# Redesigning a nanobody against an MSMEG_0570 family protein

The target was an MSMEG_0570 family protein from Actinomycetes.

Target sequence: MPEMTFVVRWPDGATQNCYSPSLVMHDHLRAGDDYSVADFCQRCTTALREAAERVRAKYGFACTSAAATIDEITGTAQRFESDARVHIVDMYPPLPATPNSQAAS

Starting nanobody, numbered sequentially along the chain: EVQLVESGGGLVQPGGSLTLSCAASGFDFSIYAMAWYRQAPGKKRELVAGIFLPGPPHYMDSVKGRFTISRDNAKNSVYLQMNSLRAEDTAVYYCATDPPDYRSDELVWGQGTLVTVSS

Structure prediction before any mutation:
């Protein structure tokens, strides 16, 4: 799996570049969509834990970068109301195989 | 098609050094994690070192301080500098990466390059 970056805009307009060691984030988020802060955090935590497990299974070590992304996201989210909106600005790279959907920026 | 071609293996005495190279093609190298594995006769293939986009490279404990993984995105290549070689480092060394299908649990492998550390 290629590694990926996703860019989000927090409720105050600030953008954040986030890292994942796996494209599995595409199973949980869509570029251009909005999520509540609470829903965004749950989606990201679930997806990044799956990504980290894939690194551990294939490479045999704990992915500290995936854990750092979870910490950054959950730490930043504490500044906002749980029902405030997070916007997915971009997810790069897009999925390499397109199953009849337009998912990438 | 993804292709990985290792080179630089050979016979070296204990305490010696070698540099392994892996030339990659058929994919966007700059966004793929790259790794070196090795397989000694009769043993399972094991991770030696991995290099991901962010953060420091990762090494198996027995090679930390002796081996250095690096990458050159302009040349689509990953390298393994091996110093202070020991007999236990004797193995076929493989370059590896993930397949394009991100849901696959398999890795893509090169053909391997033999490193023999012997007096």
């Amino acid at each position: 799996m290629p590694e990926m970056t996703f860019v989000v805009r927090w409720p105050d307009g600030a953008t954040q570049n986030c890292y994942s060691p796996s494209l599995v984030m595409h199973d949980h988020l869509r570029a251009g969509d909005d999520y509540s802060v609470a829903d965004f955090c749950q989606r990201c935590t679930t997806a990044l834990r799956e990504a980290a497990e894939r690194v551990r299974a294939k490479y045999g070590f704990a992915c500290t970068s995936a854990a750092a992304t979870i910490d950054e996201i959950t730490g930043t989210a504490q500044r906002f109301e749980s029902d405030a909106r997070v916007h997915i600005v971009d997810m790069y790279p897009p999925l390499p195989a397109t199953p009849n959907s337009q998912a990438a920026s | 098609e993804v292709q990985l071609v290792e080179s630089g293996g050979g016979l070296v005495q204990p305490g010696g050094s070698l540099t392994l190279s892996c030339a990659a093609s058929g994919f966007d190298f700059s966004i793929y994690a790259m790794a070196w594995y090795r397989q000694a006769p009769g043993k399972k293939r094991e991770l030696v070192a991995g290099i991901f986009l962010p953060g420091p490279p990762h090494y198996m404990d027995s090679v930390k301080g002796r081996f250095t993984i690096s990458r050159d995105n302009a040349k689509n290549s990953v390298y393994l500098q091996m110093n202070s070689l020991r007999a236990e480092d004797t193995a076929v060394y493989y370059c590896a990466t993930d397949p394009p299908d991100y849901r696959s649990d398999e890795l893509v492998w090169g053909q391997g390059t033999l490193v023999t550390v012997s007096s």

Every structure and outcome here is a prediction, with no binding measurements behind it.

Round 1. R103E/S104E, both in the nanobody's CDR3, left predicted affinity about level with the starting design. Binder Arg103 had formed a salt bridge with target Asp27, whereas glutamate, carrying the same charge as that partner, found no lasting contact. Position 104 kept its hydrogen bond to target Lys58, which used the binder's backbone. The salt bridge appeared dispensable in this combination. The starting design remained the template, the best design so far and the basis for the next changes.

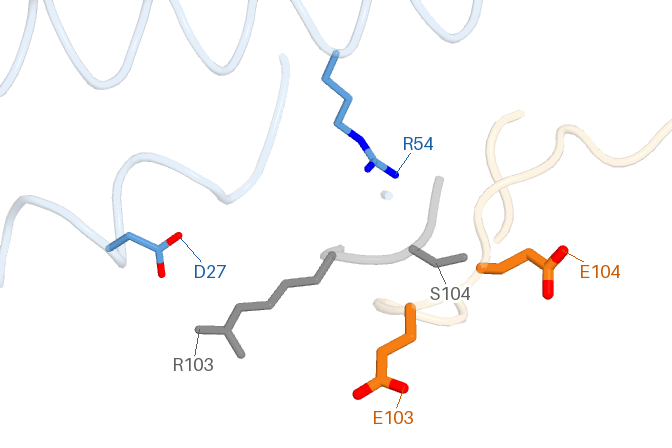
R103E and S104E are shown near target Asp27 and Arg54, with old side chains in gray, new ones in orange and target residues in blue. Here and below, any dashes link polar atoms that lie close in one sampled model; a bond that most other predictions lack is treated as absent in the text.

Round 2. With L53D/D98Y, predicted affinity fell sharply. Leu53 in CDR2 had rested against target Glu3, so aspartate there risked charge repulsion. Asp98 in CDR3 had formed a salt bridge with target Lys58 and hydrogen bonds to target Tyr59 and the Met1 backbone, in a space that tyrosine may have overfilled. The variant could not be placed reliably on the target, leaving both explanations tentative.

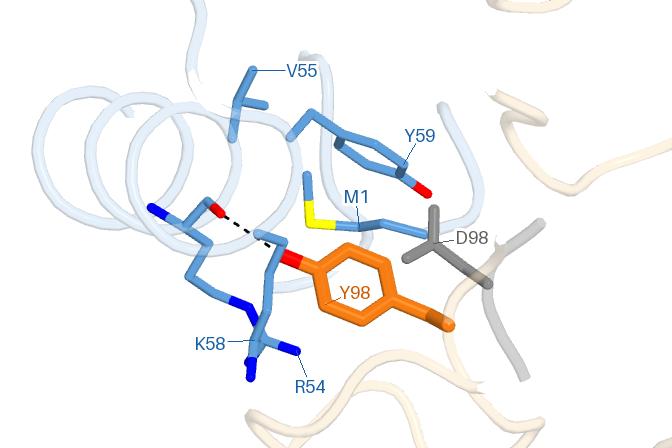
D98Y is shown with target Met1, Arg54, Val55, Lys58 and Tyr59.

Round 3. I31R/R103Q/E106D ranked lower than the template. Ile31 in CDR1 had lain against target Pro2 and Pro93, nonpolar rings that probably suited it better than they would a charged arginine. In CDR3, glutamine removed the charge that had paired with target Asp27, while Glu106 had only grazed target Lys58. No dependable binding geometry emerged, and the loss could not be assigned to any one change.

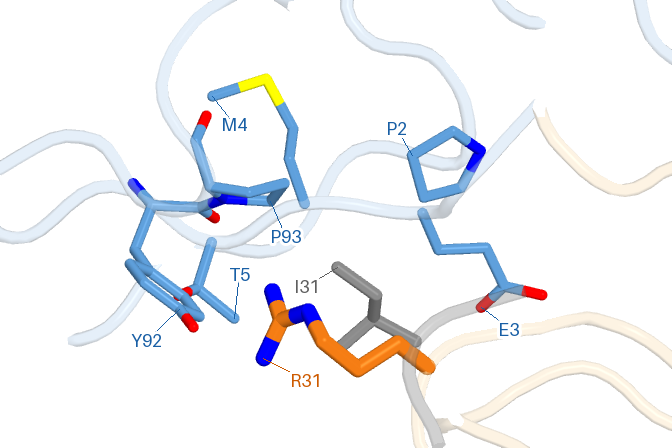
I31R is shown among target residues including Pro2, Glu3, Tyr92 and Pro93.

Round 4. The modelled interaction got weaker with I31Y/H58Y/Y102L. Binder Tyr102 had reached from CDR3 to target Leu23, Val24 and Leu95 and hydrogen-bonded to Asp27. Leucine kept the hydrophobic character but could not supply that side-chain bond. The other changes put larger side chains where binder Ile31 had met the target's prolines and binder His58 had met target Phe61. The variant's placement was too uncertain to reveal new contacts.

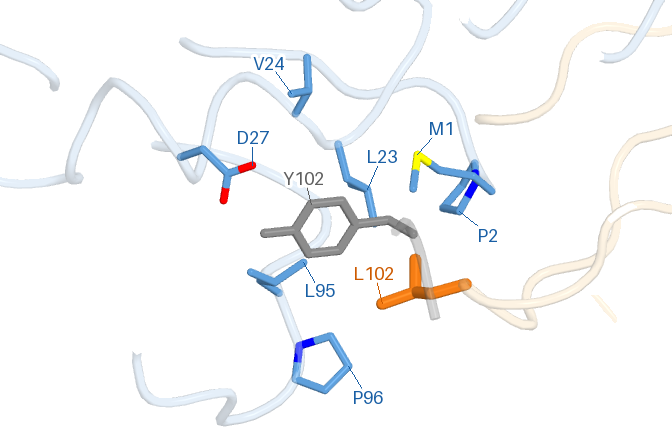
Y102L is shown with nearby target residues including Leu23, Val24, Asp27 and Leu95.

Round 5. E106D on its own ranked about the same as the template. This CDR3 change kept the negative charge on a shorter side chain, and a glancing contact with target Lys58 became a hydrogen bond from the binder's backbone. It was not carried forward, but its neutrality suggested that the loss in round 3 had involved the other changes.

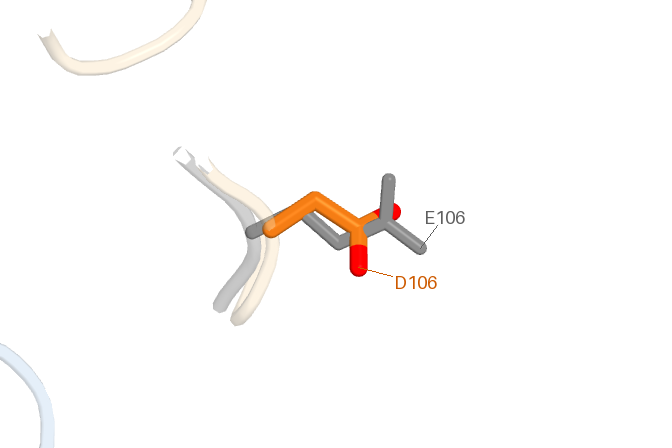
E106D is shown with no target residue close enough to be drawn.

Round 6. Y32H/P54G/H58Y scored below the template. In CDR1, Tyr32 had covered target Met1 and Pro2, and in CDR2, Pro54 and His58 had touched target Tyr19 and Phe61 respectively. A smaller ring at 32 and no side chain at 54 may have reduced nonpolar contact, although there was no trustworthy model of the complex to confirm it.

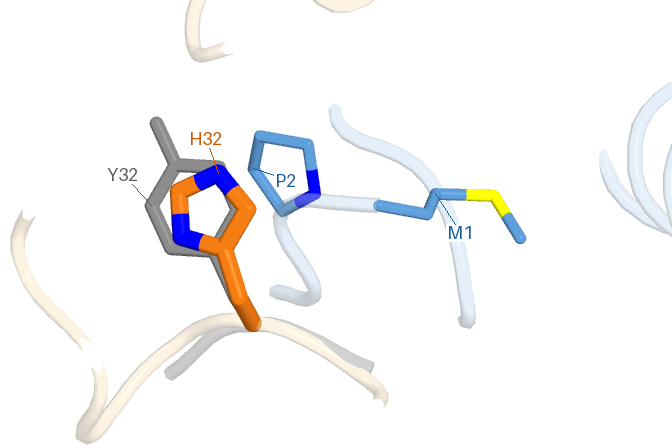
Y32H is shown beside target Met1 and Pro2.

Round 7. A33N/H58V/D98R ranked far lower. Arginine at binder position 98 put a long, positive side chain where aspartate had paired with the positive target Lys58. Asparagine added bulk at CDR1 position 33, whose backbone had bonded to target Glu3, and valine replaced the binder ring next to target Phe61. Crowding and repulsion were plausible causes, but how the variant sat remained unresolved.

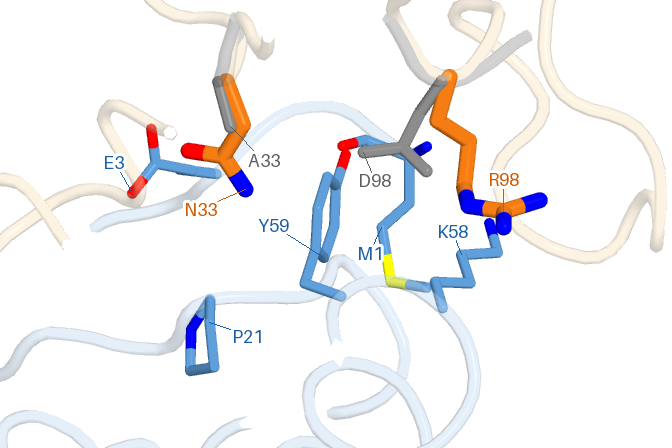
D98R and A33N are shown with the variant laid onto the earlier design's pose, near target Met1, Glu3, Pro21, Lys58 and Tyr59.

Round 8. After H58I/D98I, predicted affinity was much lower, and again no reliable arrangement was found. Isoleucine at binder position 98 could not reproduce aspartate's polar bonds to target Met1, Lys58 and Tyr59, yet it still needed room among them. The simultaneous loss of the histidine ring against target Phe61 may also have mattered.

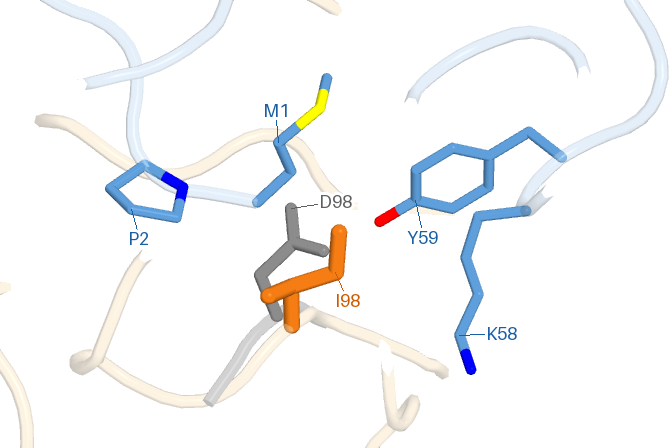
D98I is shown with target Met1, Pro2, Lys58 and Tyr59.

Round 9. L53N/H58V/D98V made the modelled interaction far weaker. Valine, like isoleucine, branches close to the backbone and may have fitted poorly between target Met1, Lys58 and Tyr59. The CDR2 changes also replaced side chains that had leaned on target Glu3 and Phe61. With the binding geometry uncertain and the changes made together, their effects could not be separated.

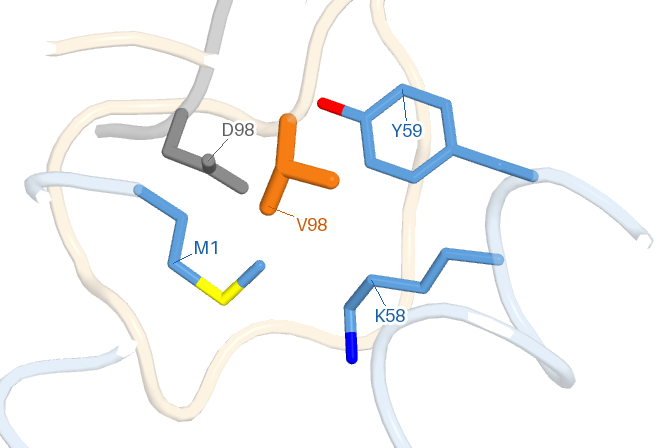
D98V is shown with target Met1, Lys58 and Tyr59.

Round 10. With P54K/D98G, predicted affinity rose. Lys54 in CDR2 kept proline's contact with target Tyr19 and added a backbone hydrogen bond to target Ser65. Gly98 gave up aspartate's salt bridge and hydrogen bonds and only brushed the target. Around it, however, binder Ala33 and Thr97 gained hydrogen bonds to the target Met1 backbone, and the backbone of binder Glu106 bonded to target Lys58. Removing a side chain may have let these neighbours settle against the target, though neither change was tested alone. This design became the template.

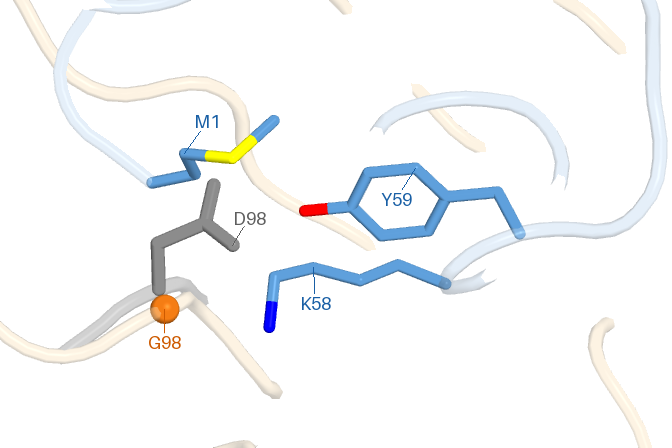
D98G is shown with target Met1, Lys58 and Tyr59.

Round 11. L53R/G98D scored below the new template. Restored binder Asp98 recovered its bonds to target Met1, Lys58 and Tyr59, but the recently gained bonds from binder Thr97 and Glu106 disappeared. Arg53 in CDR2 kept the backbone hydrogen bond to target Glu3 while losing leucine's close fit against it. Despite their opposite charges, the arginine and glutamate formed no salt bridge.

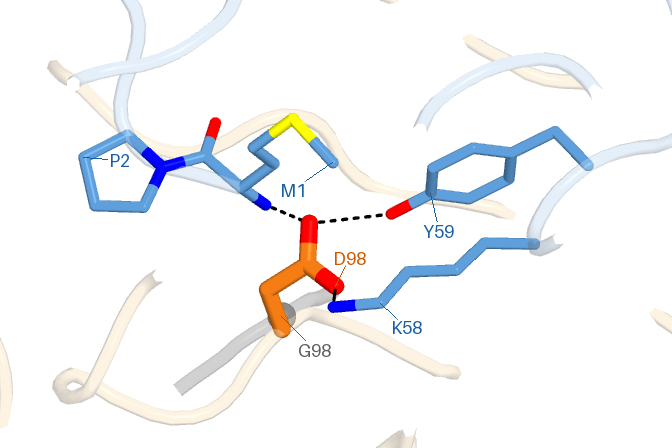
G98D is shown with target Met1, Pro2, Lys58 and Tyr59.

Round 12. Predicted affinity fell with Y32H/K54E/G98D. Binder His32 touched target Pro2 but no longer Met1, and binder Glu54 stayed against target Tyr19 without the bond to Ser65. Aspartate at 98 again rebuilt its own contacts, while binder Ala33, Thr97 and Glu106 lost hydrogen bonds. The repeated pattern suggested that this aspartate made its bonds at its neighbours' expense.

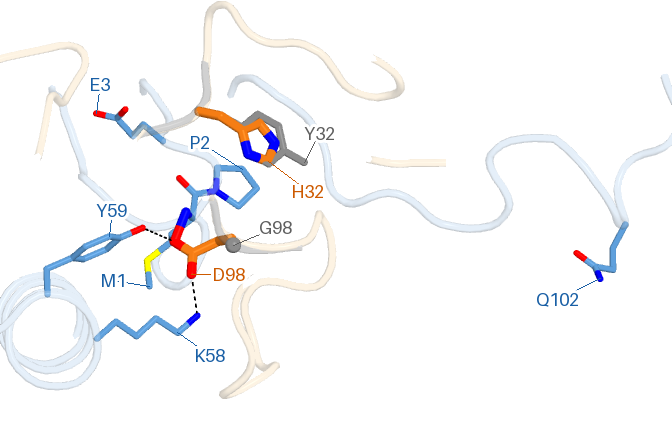
G98D and Y32H are shown with target residues including Met1, Pro2, Lys58 and Tyr59.

Round 13. Y102T alone ranked lower. The smaller CDR3 residue kept contact with target Leu23 and a backbone hydrogen bond to target Arg54, but no longer reached Val24, Asp27 or Leu95. Elsewhere, binder Gly98 gained a bond to target Tyr59, while binder Leu47 lost touch with that ring and binder Glu106 lost its bond to target Lys58. In this template, nothing seemed to make up for tyrosine's reach.

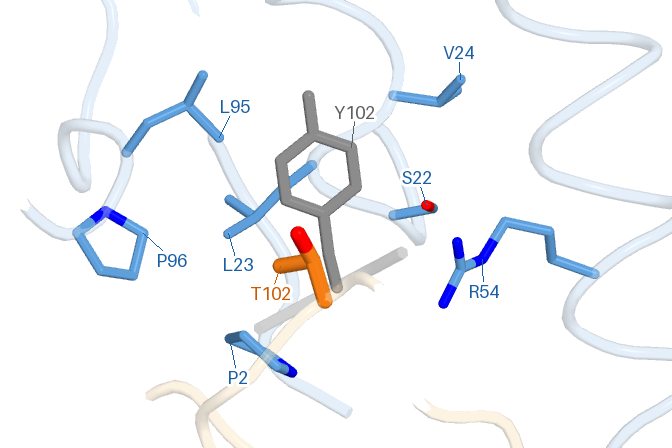
Y102T is shown with target residues including Leu23, Val24, Arg54 and Leu95.

Round 14. G26R/G98A/R103K weakened the modelled interaction. Position 26 in CDR1 had no stable target contact before or after, and lysine at CDR3 position 103 did not keep the salt bridge to target Asp27. Binder Ala98 made backbone hydrogen bonds to target Met1 and Tyr59. Meanwhile, binder Ala33 lost its bond to Met1, and binder Leu47 and Phe52 came away from Tyr59. Even a methyl group may have shifted the fit, though the lost salt bridge could also have contributed.

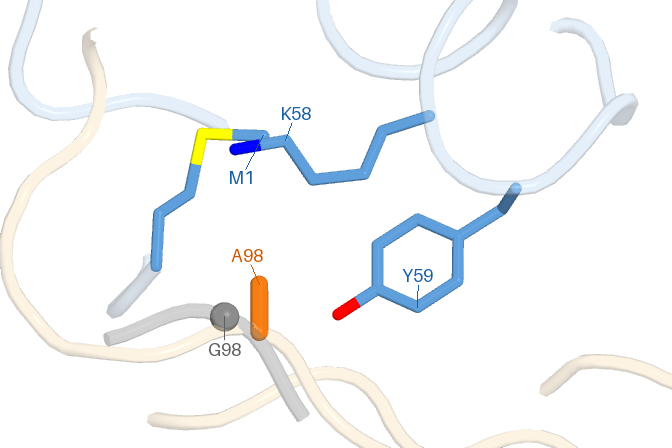
G98A is shown with target Met1, Lys58 and Tyr59.

Round 15. For the CDR1 pair I31H/A35F, predicted affinity was lower. Binder His31 retained the backbone bond to target Glu3 but lay against Tyr92 instead of Pro93. Binder Phe35 reached target Phe61 as well as Tyr59, while binder Phe52 lost contact with target Val55 and Tyr59. The new ring may have competed with the existing one for the same surface.

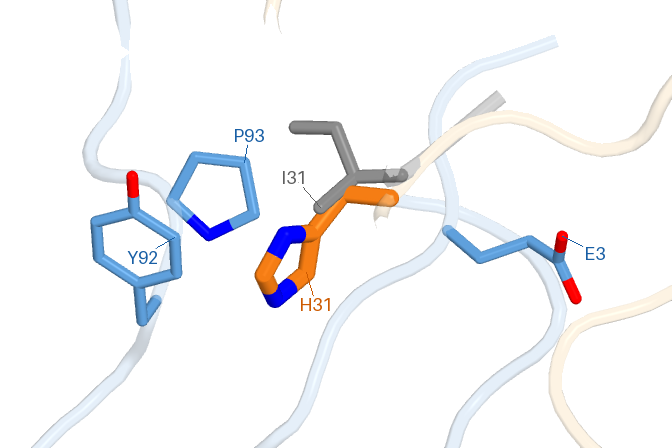
I31H is shown with target Glu3, Tyr92 and Pro93.

Round 16. G98S by itself scored below the template. The CDR3 serine hydrogen-bonded to target Met1, Lys58 and Tyr59. As with alanine, though, binder Ala33 lost its bond to Met1, and binder Leu47 and Phe52 parted from Tyr59. This direct comparison favored glycine even over a small residue with good polar partners, perhaps because the site needed free space or backbone flexibility.

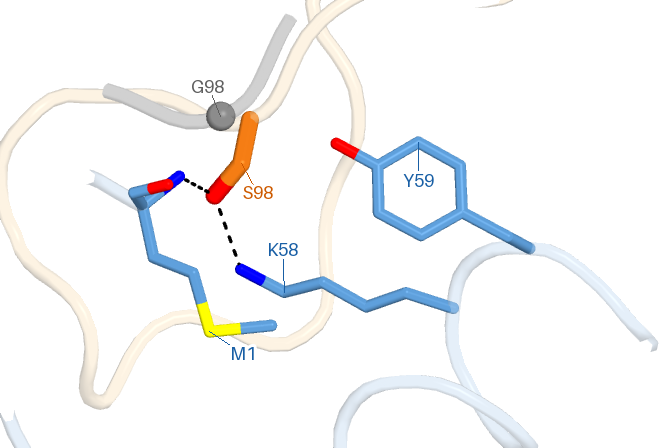
G98S is shown with target Met1, Lys58 and Tyr59.

Round 17. D105G by itself scored above the template. Asp105 in CDR3 had only skimmed target Lys58, whereas glycine hydrogen-bonded to it through the backbone. Contacts around target Tyr59 rearranged: binder Ala33 settled against it and framework Tyr37 bonded to its backbone, while binder Ala35, Leu47 and Phe52 lost contact with it. Similar losses had accompanied lower rankings earlier, so those contacts alone did not explain the outcomes. Glycine may have allowed the loop a more favorable shape, and it was carried forward.

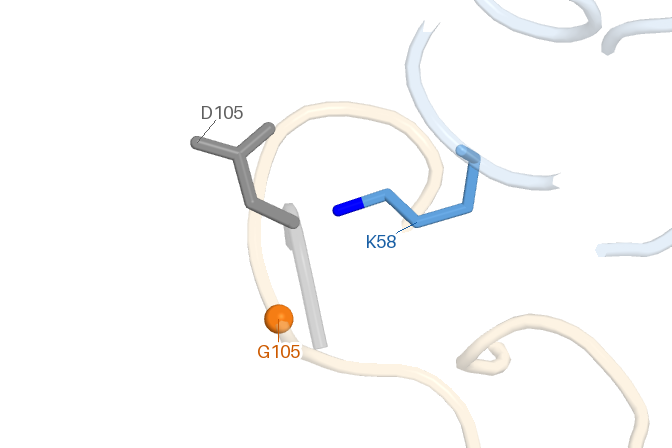
D105G is shown beside target Lys58.

Round 18. With F52V/P100D/Y102T, the modelled interaction got stronger. In CDR3, Asp100 formed a salt bridge with target Lys58, where proline had merely grazed target Pro2. Binder Thr102 gave up tyrosine's contacts with target Leu23, Val24 and Asp27 and hydrogen-bonded to Lys58 too. In CDR2, Val52 kept only target Phe61 from phenylalanine's wider footprint, and elsewhere binder Thr97 bonded to target Met1 and Tyr59. Y102T had lowered predicted affinity in round 13, so its effect probably depended on the surrounding loop, or the other changes outweighed it. All three entered the template.

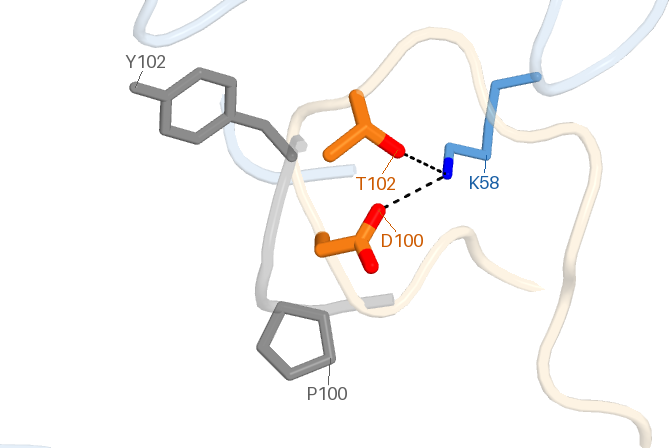
Y102T and P100D are shown beside target Lys58, with the old binder laid onto the new pose.

Round 19. I31D/K54L ranked far lower. Leu54 in CDR2 preserved lysine's contacts with target Tyr19 and Ser65. Asp31 in CDR1 kept its backbone bond to target Glu3 but lost the contact with Pro93, and binder Thr97 and Thr102 lost their bonds to target Met1 and Lys58 respectively. Replacing a nonpolar contact with a negative charge beside Glu3 was a plausible cause, though removing lysine's charge could not be ruled out.

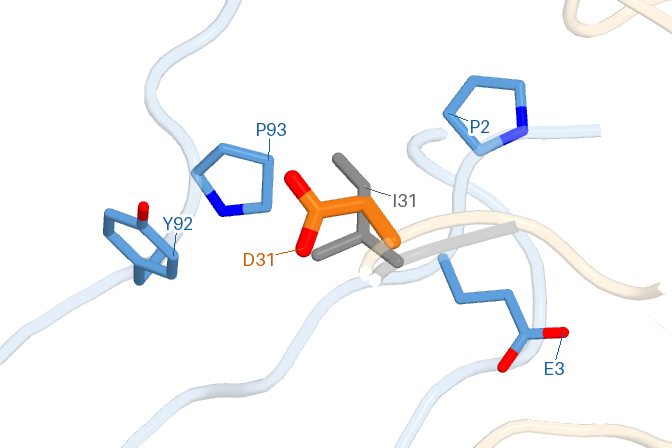
I31D is shown with target Pro2, Glu3, Tyr92 and Pro93.

The best design overall came from round 18. It carried F52V/P54K/D98G/P100D/Y102T/D105G, ranked far higher than the starting nanobody and had a confidently predicted interface.

Final sequence: EVQLVESGGGLVQPGGSLTLSCAASGFDFSIYAMAWYRQAPGKKRELVAGIVLKGPPHYMDSVKGRFTISRDNAKNSVYLQMNSLRAEDTAVYYCATGPDDTRSGELVWGQGTLVTVSS

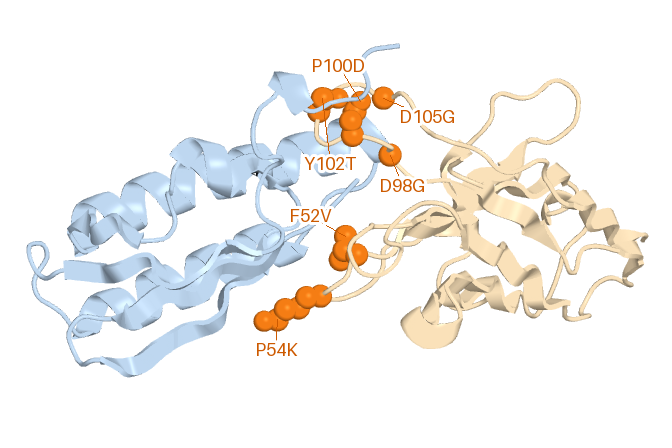
The final complex is shown with the target in pale blue, the binder in pale orange and the side chains that differ from the start as orange spheres.

The predictions favored a binder that held the first residues of the target chain largely through backbone hydrogen bonds. Binder Ile31 and Leu53 bonded to target Glu3, while binder Ala33, Thr97 and Gly98 bonded to both target Met1 and Tyr59. Glycine was preferred at 98. The best design also kept nonpolar side chains at 31 and 53, small ones at 33 and 35, and tyrosine at 32, although alternatives there were tried only in combinations. Binder Leu47, Val52 and His58 supplied nonpolar or ring surfaces for target Phe61, and binder Lys54 lay against target Tyr19.

In CDR3, the predictions favored glycine at 105 and, as part of a combination, acidic and polar side chains at 100 and 102 facing target Lys58. Unchanged residues also carried the final interface: binder Asp101 bonded to target Ser22, Leu23 and Val24 and paired with Arg54, while binder Arg103 formed a salt bridge with target Glu50.

The changes to avoid, by these predictions, were bulky or branched residues at binder position 98, charged or aromatic replacements for Ile31, and shrinking Tyr102 without accompanying changes. Extra contacts at one position did not reliably raise predicted affinity, especially when neighbouring residues lost theirs.